Substitutions in a nanobody modelled against a Burkholderia acyl-CoA thioesterase

Target sequence: MTKRYFTQQIVVRYSDIDYMGHVSNAVYYQYLQDAYVKFMYGLLEAPFSERISQITVKTVCEYVDQVRLGEVLNLRASVVRFGTRSFDIEYLLARRDNDEHLVARGLSTHVTFDYGNNVSIPLPDDLKAGVLAYQGSL

Starting nanobody sequence: QVQLQESGGGLVQPGGSLRLSCAASGFTFSESNLSWVRQAPGEGREWVSSIHSSDDKTYYADSVKGRFTIARDNVKNTLYLLMDSLKSDDTAVYYCARAPDDSPSISWGQGTQVTVSS

The target was a Burkholderia acyl-CoA thioesterase, or possibly one domain of it. The site comprised two helical stretches of the target, around Lys38 to Leu43 and Asp125 to Gln135, the strand residue Phe6, and loop residues including Thr2, Arg4, Glu45, Gly136 and Ser137. All structures and outcomes described here were computed, and none was confirmed by experiment.

The starting nanobody, numbered sequentially along its chain like the target, made many of its contacts through its third binding loop, CDR3. There Pro104 sat in a largely hydrophobic patch, while the backbone of residues 99, 100, 101 and 103 hydrogen-bonded to target Arg4. In the framework, Trp47 lay against target Ala129, Leu132 and Ala133. Each step was compared with the parent sequence, meaning the best design up to that point. Residues belong to the nanobody unless marked as the target's.

Step 1 changed His52 to Phe and Asp102 to Met, which according to the model probably lowered affinity. In the parent sequence, His52 of CDR2 rested against target Lys3, and Asp102 of CDR3 only grazed target Arg4. Both substitutions traded polar groups for hydrophobic ones, but the variant could not be placed reliably on the target, and neither could be blamed alone.

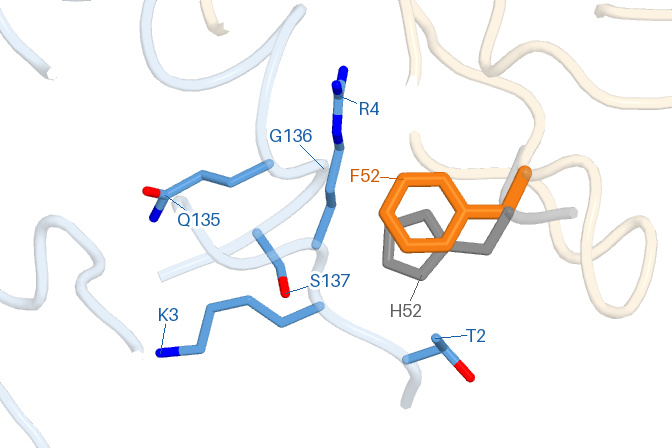
His52 to Phe near target Thr2, Lys3 and Arg4, with the old side chain in gray, the new one in orange and target residues in blue. Throughout, dashed lines are the polar contacts of just the one model drawn; the description keeps to bonds found in a majority of the models.

Step 2 changed Ala99 to Phe and Ile106 to Tyr, and the predicted effect was to reduce binding. Both original CDR3 residues touched target Tyr134. No dependable complex emerged with the two aromatic rings, perhaps because there was too little room for them beside that helix.

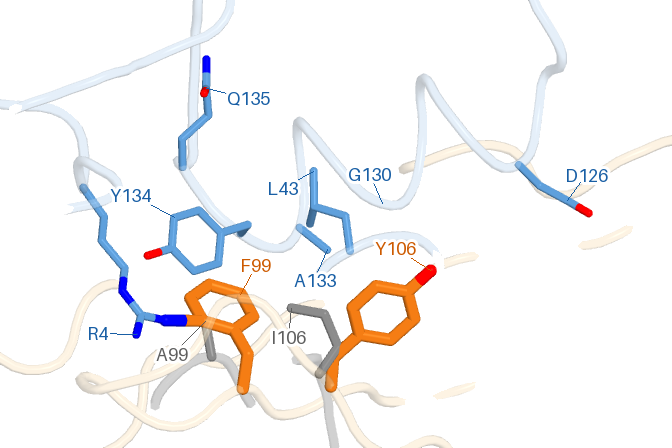
Ala99 to Phe and Ile106 to Tyr, near target Arg4, Gly130, Ala133 and Tyr134.

When step 3 introduced Ser103 to Gly and Pro104 to Val, modelled binding held about steady, and the parent sequence was retained. Gly103 kept the hydrogen bond to target Arg4, which used the backbone and needed no side chain. Pro104 had contacted target Phe6, Phe39, Gly42, Leu43 and Tyr134, and valine, also compact and nonpolar, reached all but Phe39. Elsewhere, target Ala133 lost its hydrogen bond from Ser35 and its contact with Trp47.

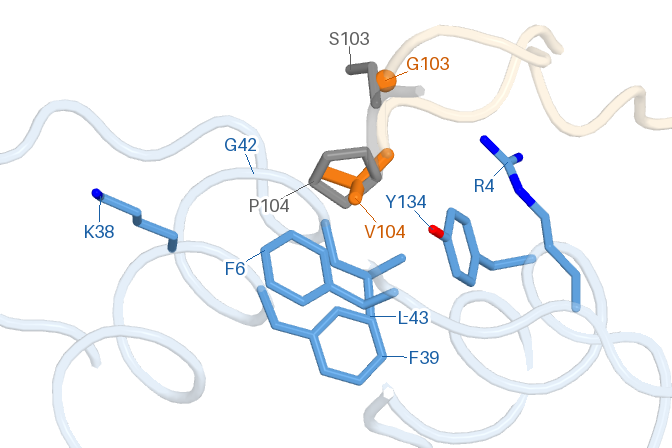
Ser103 to Gly and Pro104 to Val, near target Arg4, Phe6, Phe39 and Tyr134.

Step 4 paired Tyr59 to Ile with Pro104 to Leu, a combination that weakened predicted affinity. Tyr59 of CDR2 had leaned on target Thr2 and hydrogen-bonded to its backbone, a bond that an isoleucine side chain cannot make. Leucine may also have fitted the proline's patch poorly, but the variant's position was too uncertain to tell.

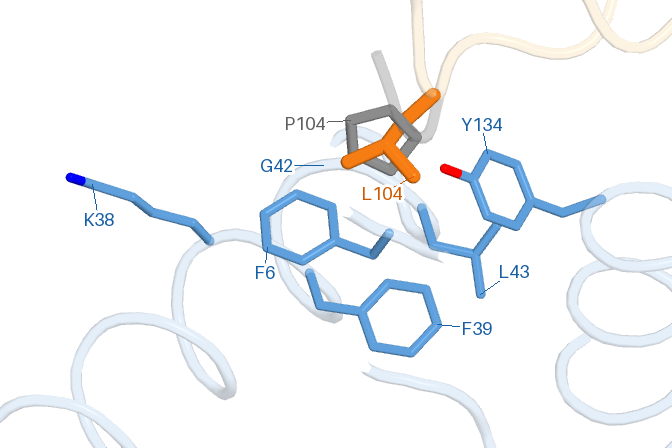
Pro104 to Leu among target Phe6, Phe39, Leu43 and Tyr134.

For step 5, Tyr59 to Leu with Ala99 to Gln, the prediction read as a probable loss of affinity. The tyrosine's contacts with target Thr2 were again at stake, and a longer, polar side chain replaced the methyl group beside target Tyr134. Either could have mattered, and the model gave no trustworthy arrangement to inspect.

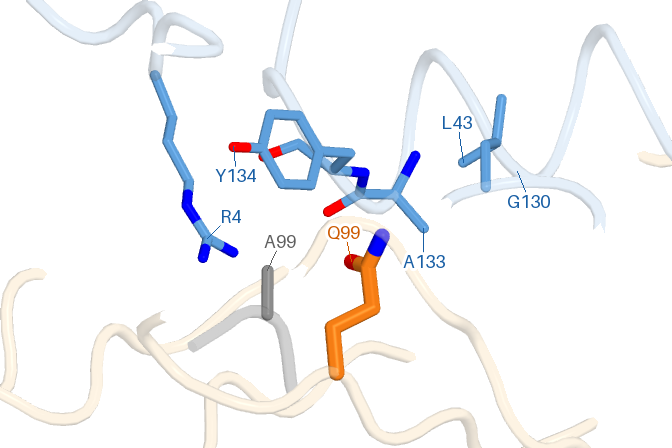
Ala99 to Gln near target Arg4, Leu43 and Tyr134.

Step 6 changed Pro100 to His and Pro104 to Tyr, and by the model's account affinity probably fell. Pro100 had bonded to target Arg4 through its backbone, while Pro104 occupied the hydrophobic patch. The variant found no convincing orientation. Since proline restricts the backbone, replacing both may have loosened CDR3, in addition to adding bulk.

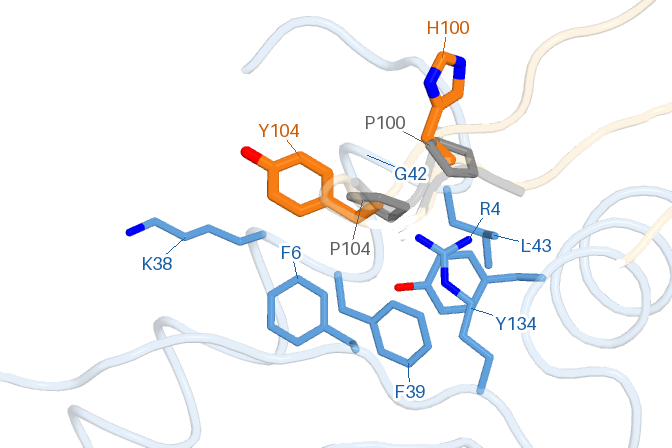
Pro100 to His and Pro104 to Tyr, near target Arg4, Phe6, Phe39 and Tyr134.

What His52 to Thr did, alone in step 7, was reduce computed binding. A short, branched side chain replaced the ring that had lain against target Lys3, and the complex was no longer well defined. Threonine thus appeared unsuitable in this parent sequence, although there were no new contacts to show why.

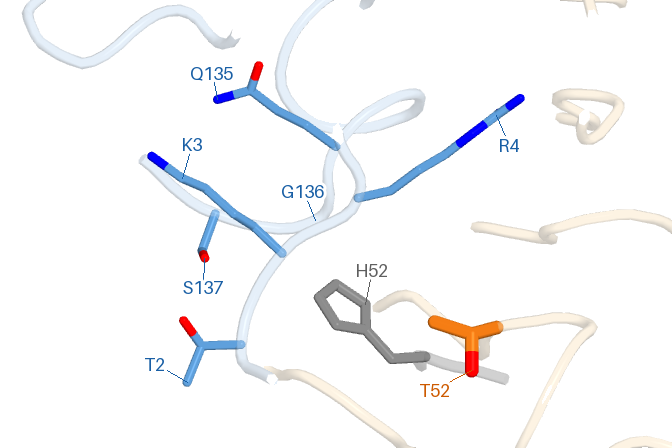
His52 to Thr near target Thr2, Lys3 and Arg4.

When Asn33 to Ser and Ser105 to Leu were introduced in step 8, predicted binding declined. Asn33 of CDR1 had only brushed target Arg4 and Tyr134, as Ser105 of CDR3 had target Gly42 and Glu45. The variant could not be located with confidence, but leucine would plausibly be a poor neighbour for the charged glutamate.

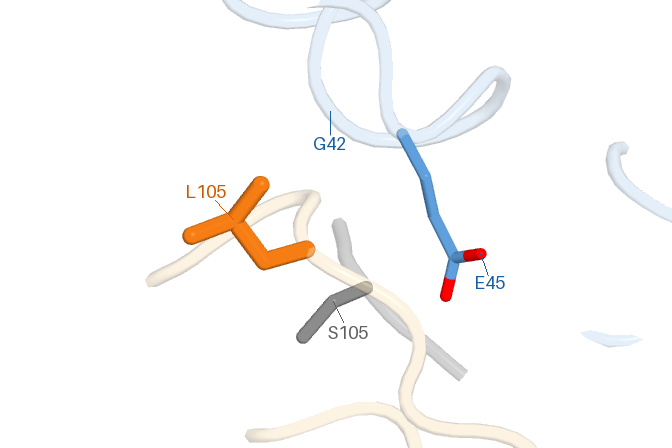
Ser105 to Leu beside target Gly42 and Glu45.

Step 9 made one substitution, Ser35 to Thr, which weakened modelled affinity. Ser35 of CDR1 had sat against target Ala133 and hydrogen-bonded to its backbone. Threonine keeps the hydroxyl and adds only a methyl group, yet no reliable complex resulted, suggesting that space here was tight.

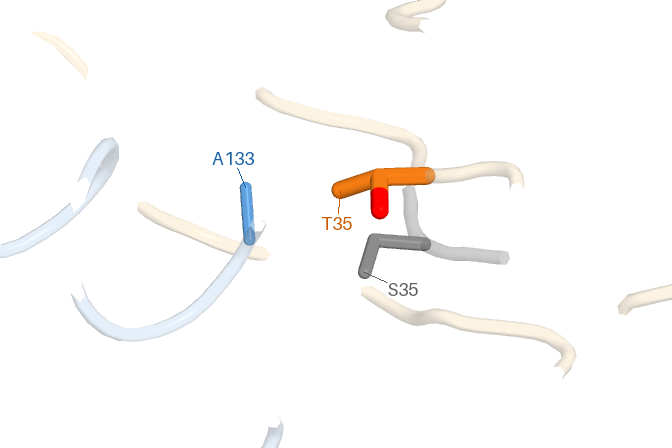
Ser35 to Thr beside target Ala133.

For step 10, Asn33 to Leu with Ile106 to Leu, the prediction pointed to a probable gain in affinity. Leu33 settled against target Gly136, where asparagine had made only glancing contacts nearby. Leu106 kept the contact with target Tyr134 and extended it to target Gly130 and Ala133. Such small residues leave exposed surface that a leucine can cover, which may explain the gain, though the two substitutions were not separated. In addition, Ser50 now touched target Gly136, and Ser105 hydrogen-bonded to the backbone of target Gly42. Both leucines entered the parent sequence.

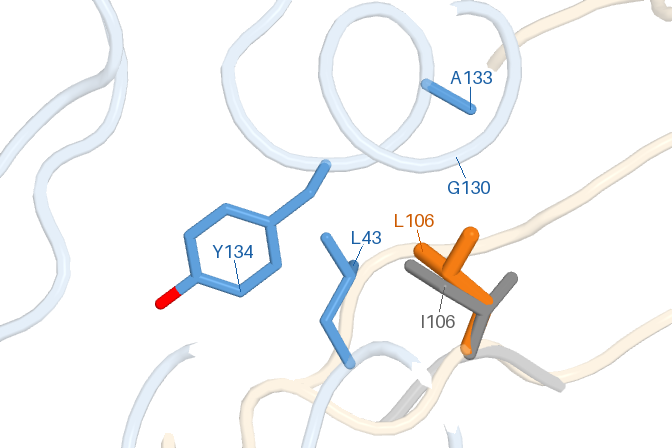
Ile106 to Leu near target Leu43, Gly130, Ala133 and Tyr134.

Step 11 changed Tyr59 to His and Ser105 to Arg, which according to the model probably raised affinity greatly. Tyr59 by now rested on target Ser137, and histidine touched both that residue and target Gly136. Arg105 gave up the serine's hydrogen bond to target Gly42 but stayed against target Glu45 and formed a salt bridge with it. Pairing opposite charges was a plausible source of the gain, as was the fit of the smaller ring. Both substitutions were carried forward.

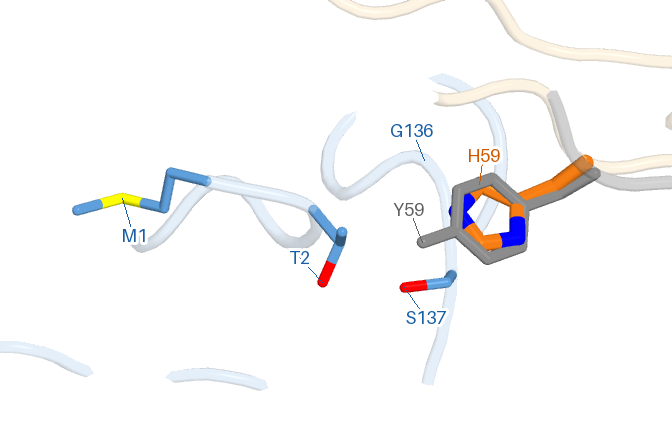
Tyr59 to His near target Met1, Thr2, Gly136 and Ser137.

Step 12 changed Ser35 to Gln and His52 to Leu, and the predicted effect was to reduce binding sharply. In this parent sequence, His52 hydrogen-bonded to the backbone of target Met1 and Thr2 and lay against target Thr2 and Lys3. A leucine side chain cannot make such bonds, and glutamine may have crowded target Ala133, as threonine seemed to. With no credible placement for the variant, these remained inferences.

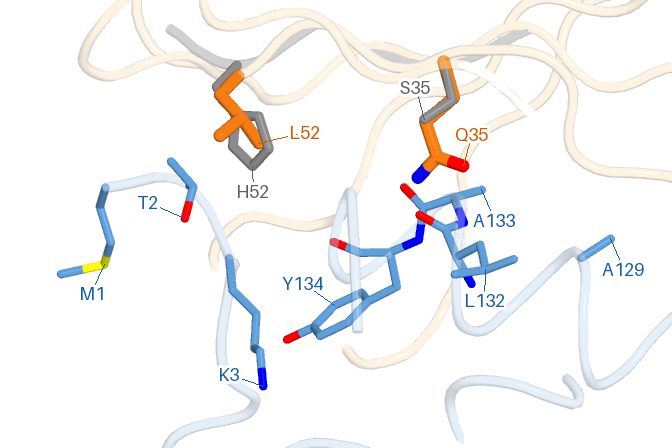
Ser35 to Gln and His52 to Leu, laid onto the earlier design's pose, near target Met1, Thr2, Lys3 and Ala133.

When step 13 introduced Pro104 to Met, computed binding declined. Methionine touched the same target residues as proline, so the differences lay elsewhere. Target Ala133 lost its hydrogen bond from Ser35 and its contact with Trp47, while target Arg4 lost a backbone bond with Ala99 and gained one with Ser103. The longer, more flexible residue may have shifted how the nanobody was seated.

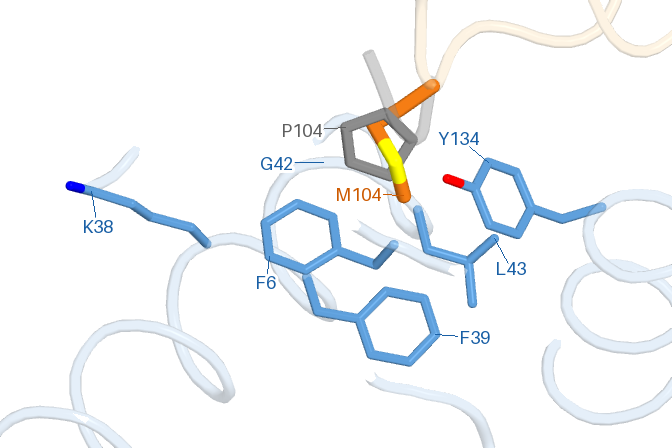
Pro104 to Met among target Phe6, Phe39, Leu43 and Tyr134.

Step 14 made one substitution, His52 to Ser, which improved predicted affinity and joined the parent sequence. Serine gave up the histidine's hydrogen bonds and packing at the target's amino terminus and merely skimmed target Thr2. The contacts did not explain this gain. Nor was smallness a sufficient rule, since threonine had fared worse here, albeit in an earlier parent sequence.

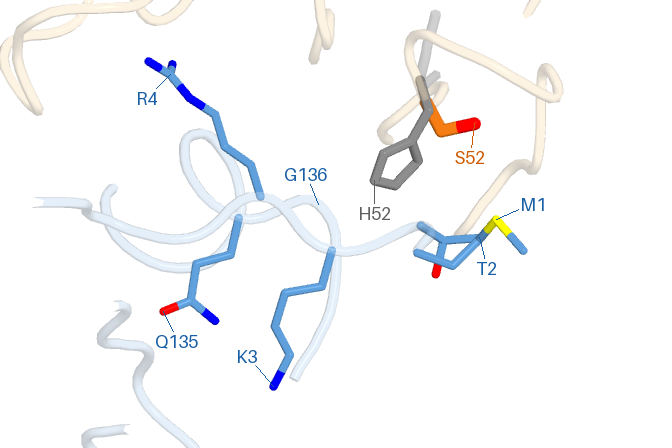
His52 to Ser near target Met1, Thr2 and Lys3.

For step 15, Leu34 to Met, the prediction suggested no real difference in affinity. Neither side chain at this CDR1 position made a consistent contact with the target, which fitted that result, although Ala99 ceased to pack against target Arg4. Leucine was retained.

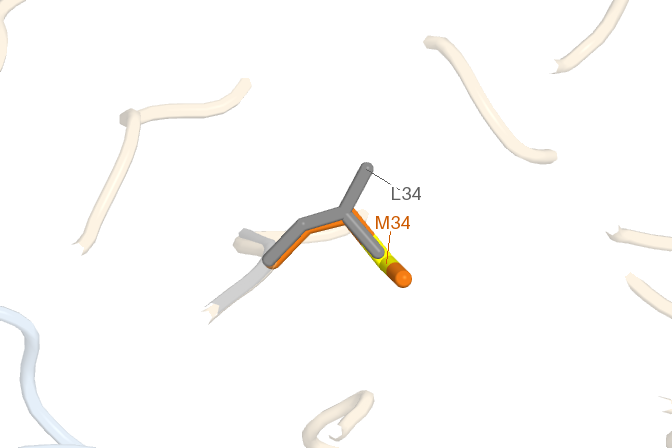
Leu34 to Met, with no target residue close enough to be drawn.

Step 16 returned His59 to Tyr and changed Pro104 to Val, and by the model's account affinity probably fell steeply. Tyrosine kept the contact with target Ser137, added target Thr2 and Gly136, and hydrogen-bonded to the backbone of that threonine. Valine touched the same patch as proline. Ser103 gained a backbone bond to target Arg4, while Ser50 lost touch with target Gly136. These contacts hardly accounted for so large a loss. Because valine had been tolerated in step 3, the tyrosine was the likelier cause, but neither step isolated it.

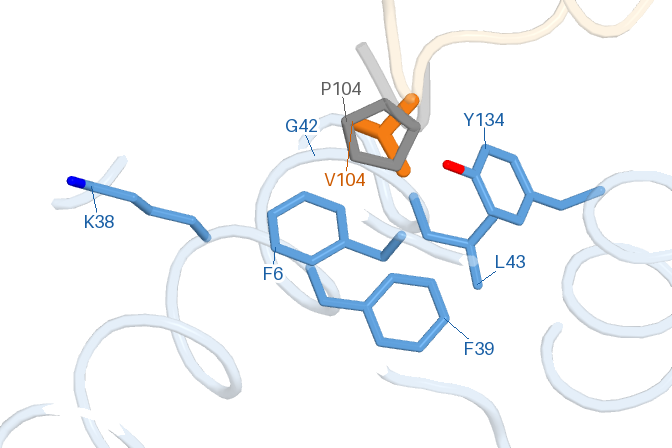
Pro104 to Val among target Phe6, Phe39, Leu43 and Tyr134.

What Leu33 to Pro and Pro104 to Asp did in step 17 was reduce modelled binding severely. Leu33 had covered target Gly136, and Pro104 the hydrophobic patch, but the variant had no well-determined position. Burying a carboxylate among nonpolar side chains is generally costly, and the new proline may also have distorted CDR1.

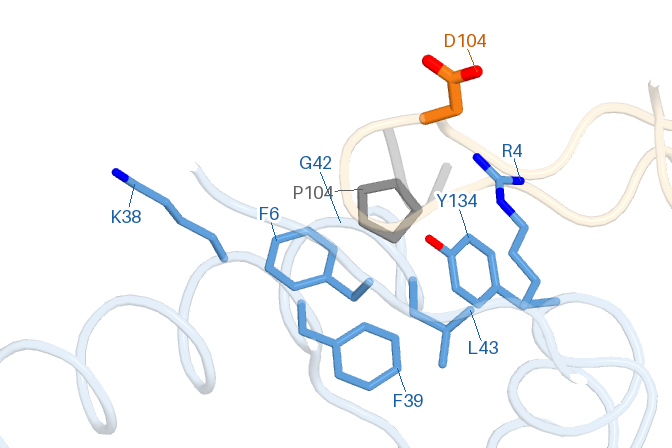
Pro104 to Asp, laid onto the earlier design's pose, among target Phe6, Phe39, Leu43 and Tyr134.

When step 18 introduced Leu33 to Thr and Arg105 to Ser, predicted binding declined greatly. In place of the leucine's packing against target Gly136, threonine made only faint contacts with target Arg4, Ala133, Tyr134 and Gly136. Ser105 hydrogen-bonded to target Glu45 but lacked the arginine's packing and salt bridge. The result suggested that at least one of the longer side chains was important.

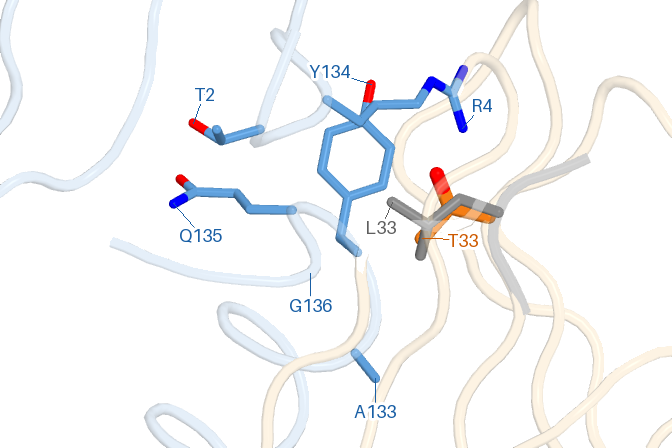
Leu33 to Thr near target Arg4, Ala133, Tyr134 and Gly136.

The best design was therefore the one from step 14, which was predicted to bind far better than the starting nanobody and had a confidently modelled interface. It carried Asn33 to Leu, His52 to Ser, Tyr59 to His, Ser105 to Arg and Ile106 to Leu.

Final nanobody sequence: QVQLQESGGGLVQPGGSLRLSCAASGFTFSESLLSWVRQAPGEGREWVSSISSSDDKTHYADSVKGRFTIARDNVKNTLYLLMDSLKSDDTAVYYCARAPDDSPRLSWGQGTQVTVSS

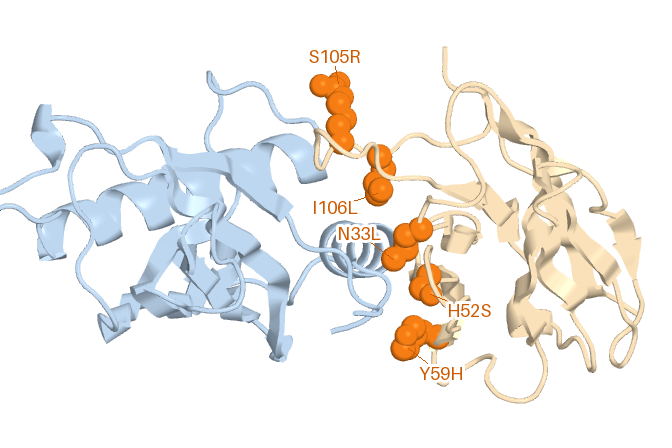
The whole final complex, with the target in pale blue, the nanobody in pale orange and the side chains that differ from the start as orange spheres.

Against this target, the predictions favored a CDR3 with a compact proline at 104 in the patch formed by target Phe6, Phe39, Gly42, Leu43 and Tyr134, and with the backbone of residues 99 to 101 bonded to target Arg4. Along the target helix bearing Ala133, the interface rested on the small hydroxyl side chain of Ser35, the ring of Trp47 and a backbone bond from Arg45 to target Asp126. The predictions also favored leucines at 33 and 106 over the small residues near the target's carboxyl terminus, and a positive arginine at 105 facing target Glu45 together with histidine at 59 beside target Ser137, though these gains came in pairs. Serine was preferred at 52, for reasons that stayed unclear.

The predictions disfavored threonine at 35 or 52 and methionine at 104, each tested alone. On the weaker evidence of paired substitutions, they also argued against bulky or charged residues at 104, larger residues at 35 and 99, and hydrophobic residues at 52 and 105.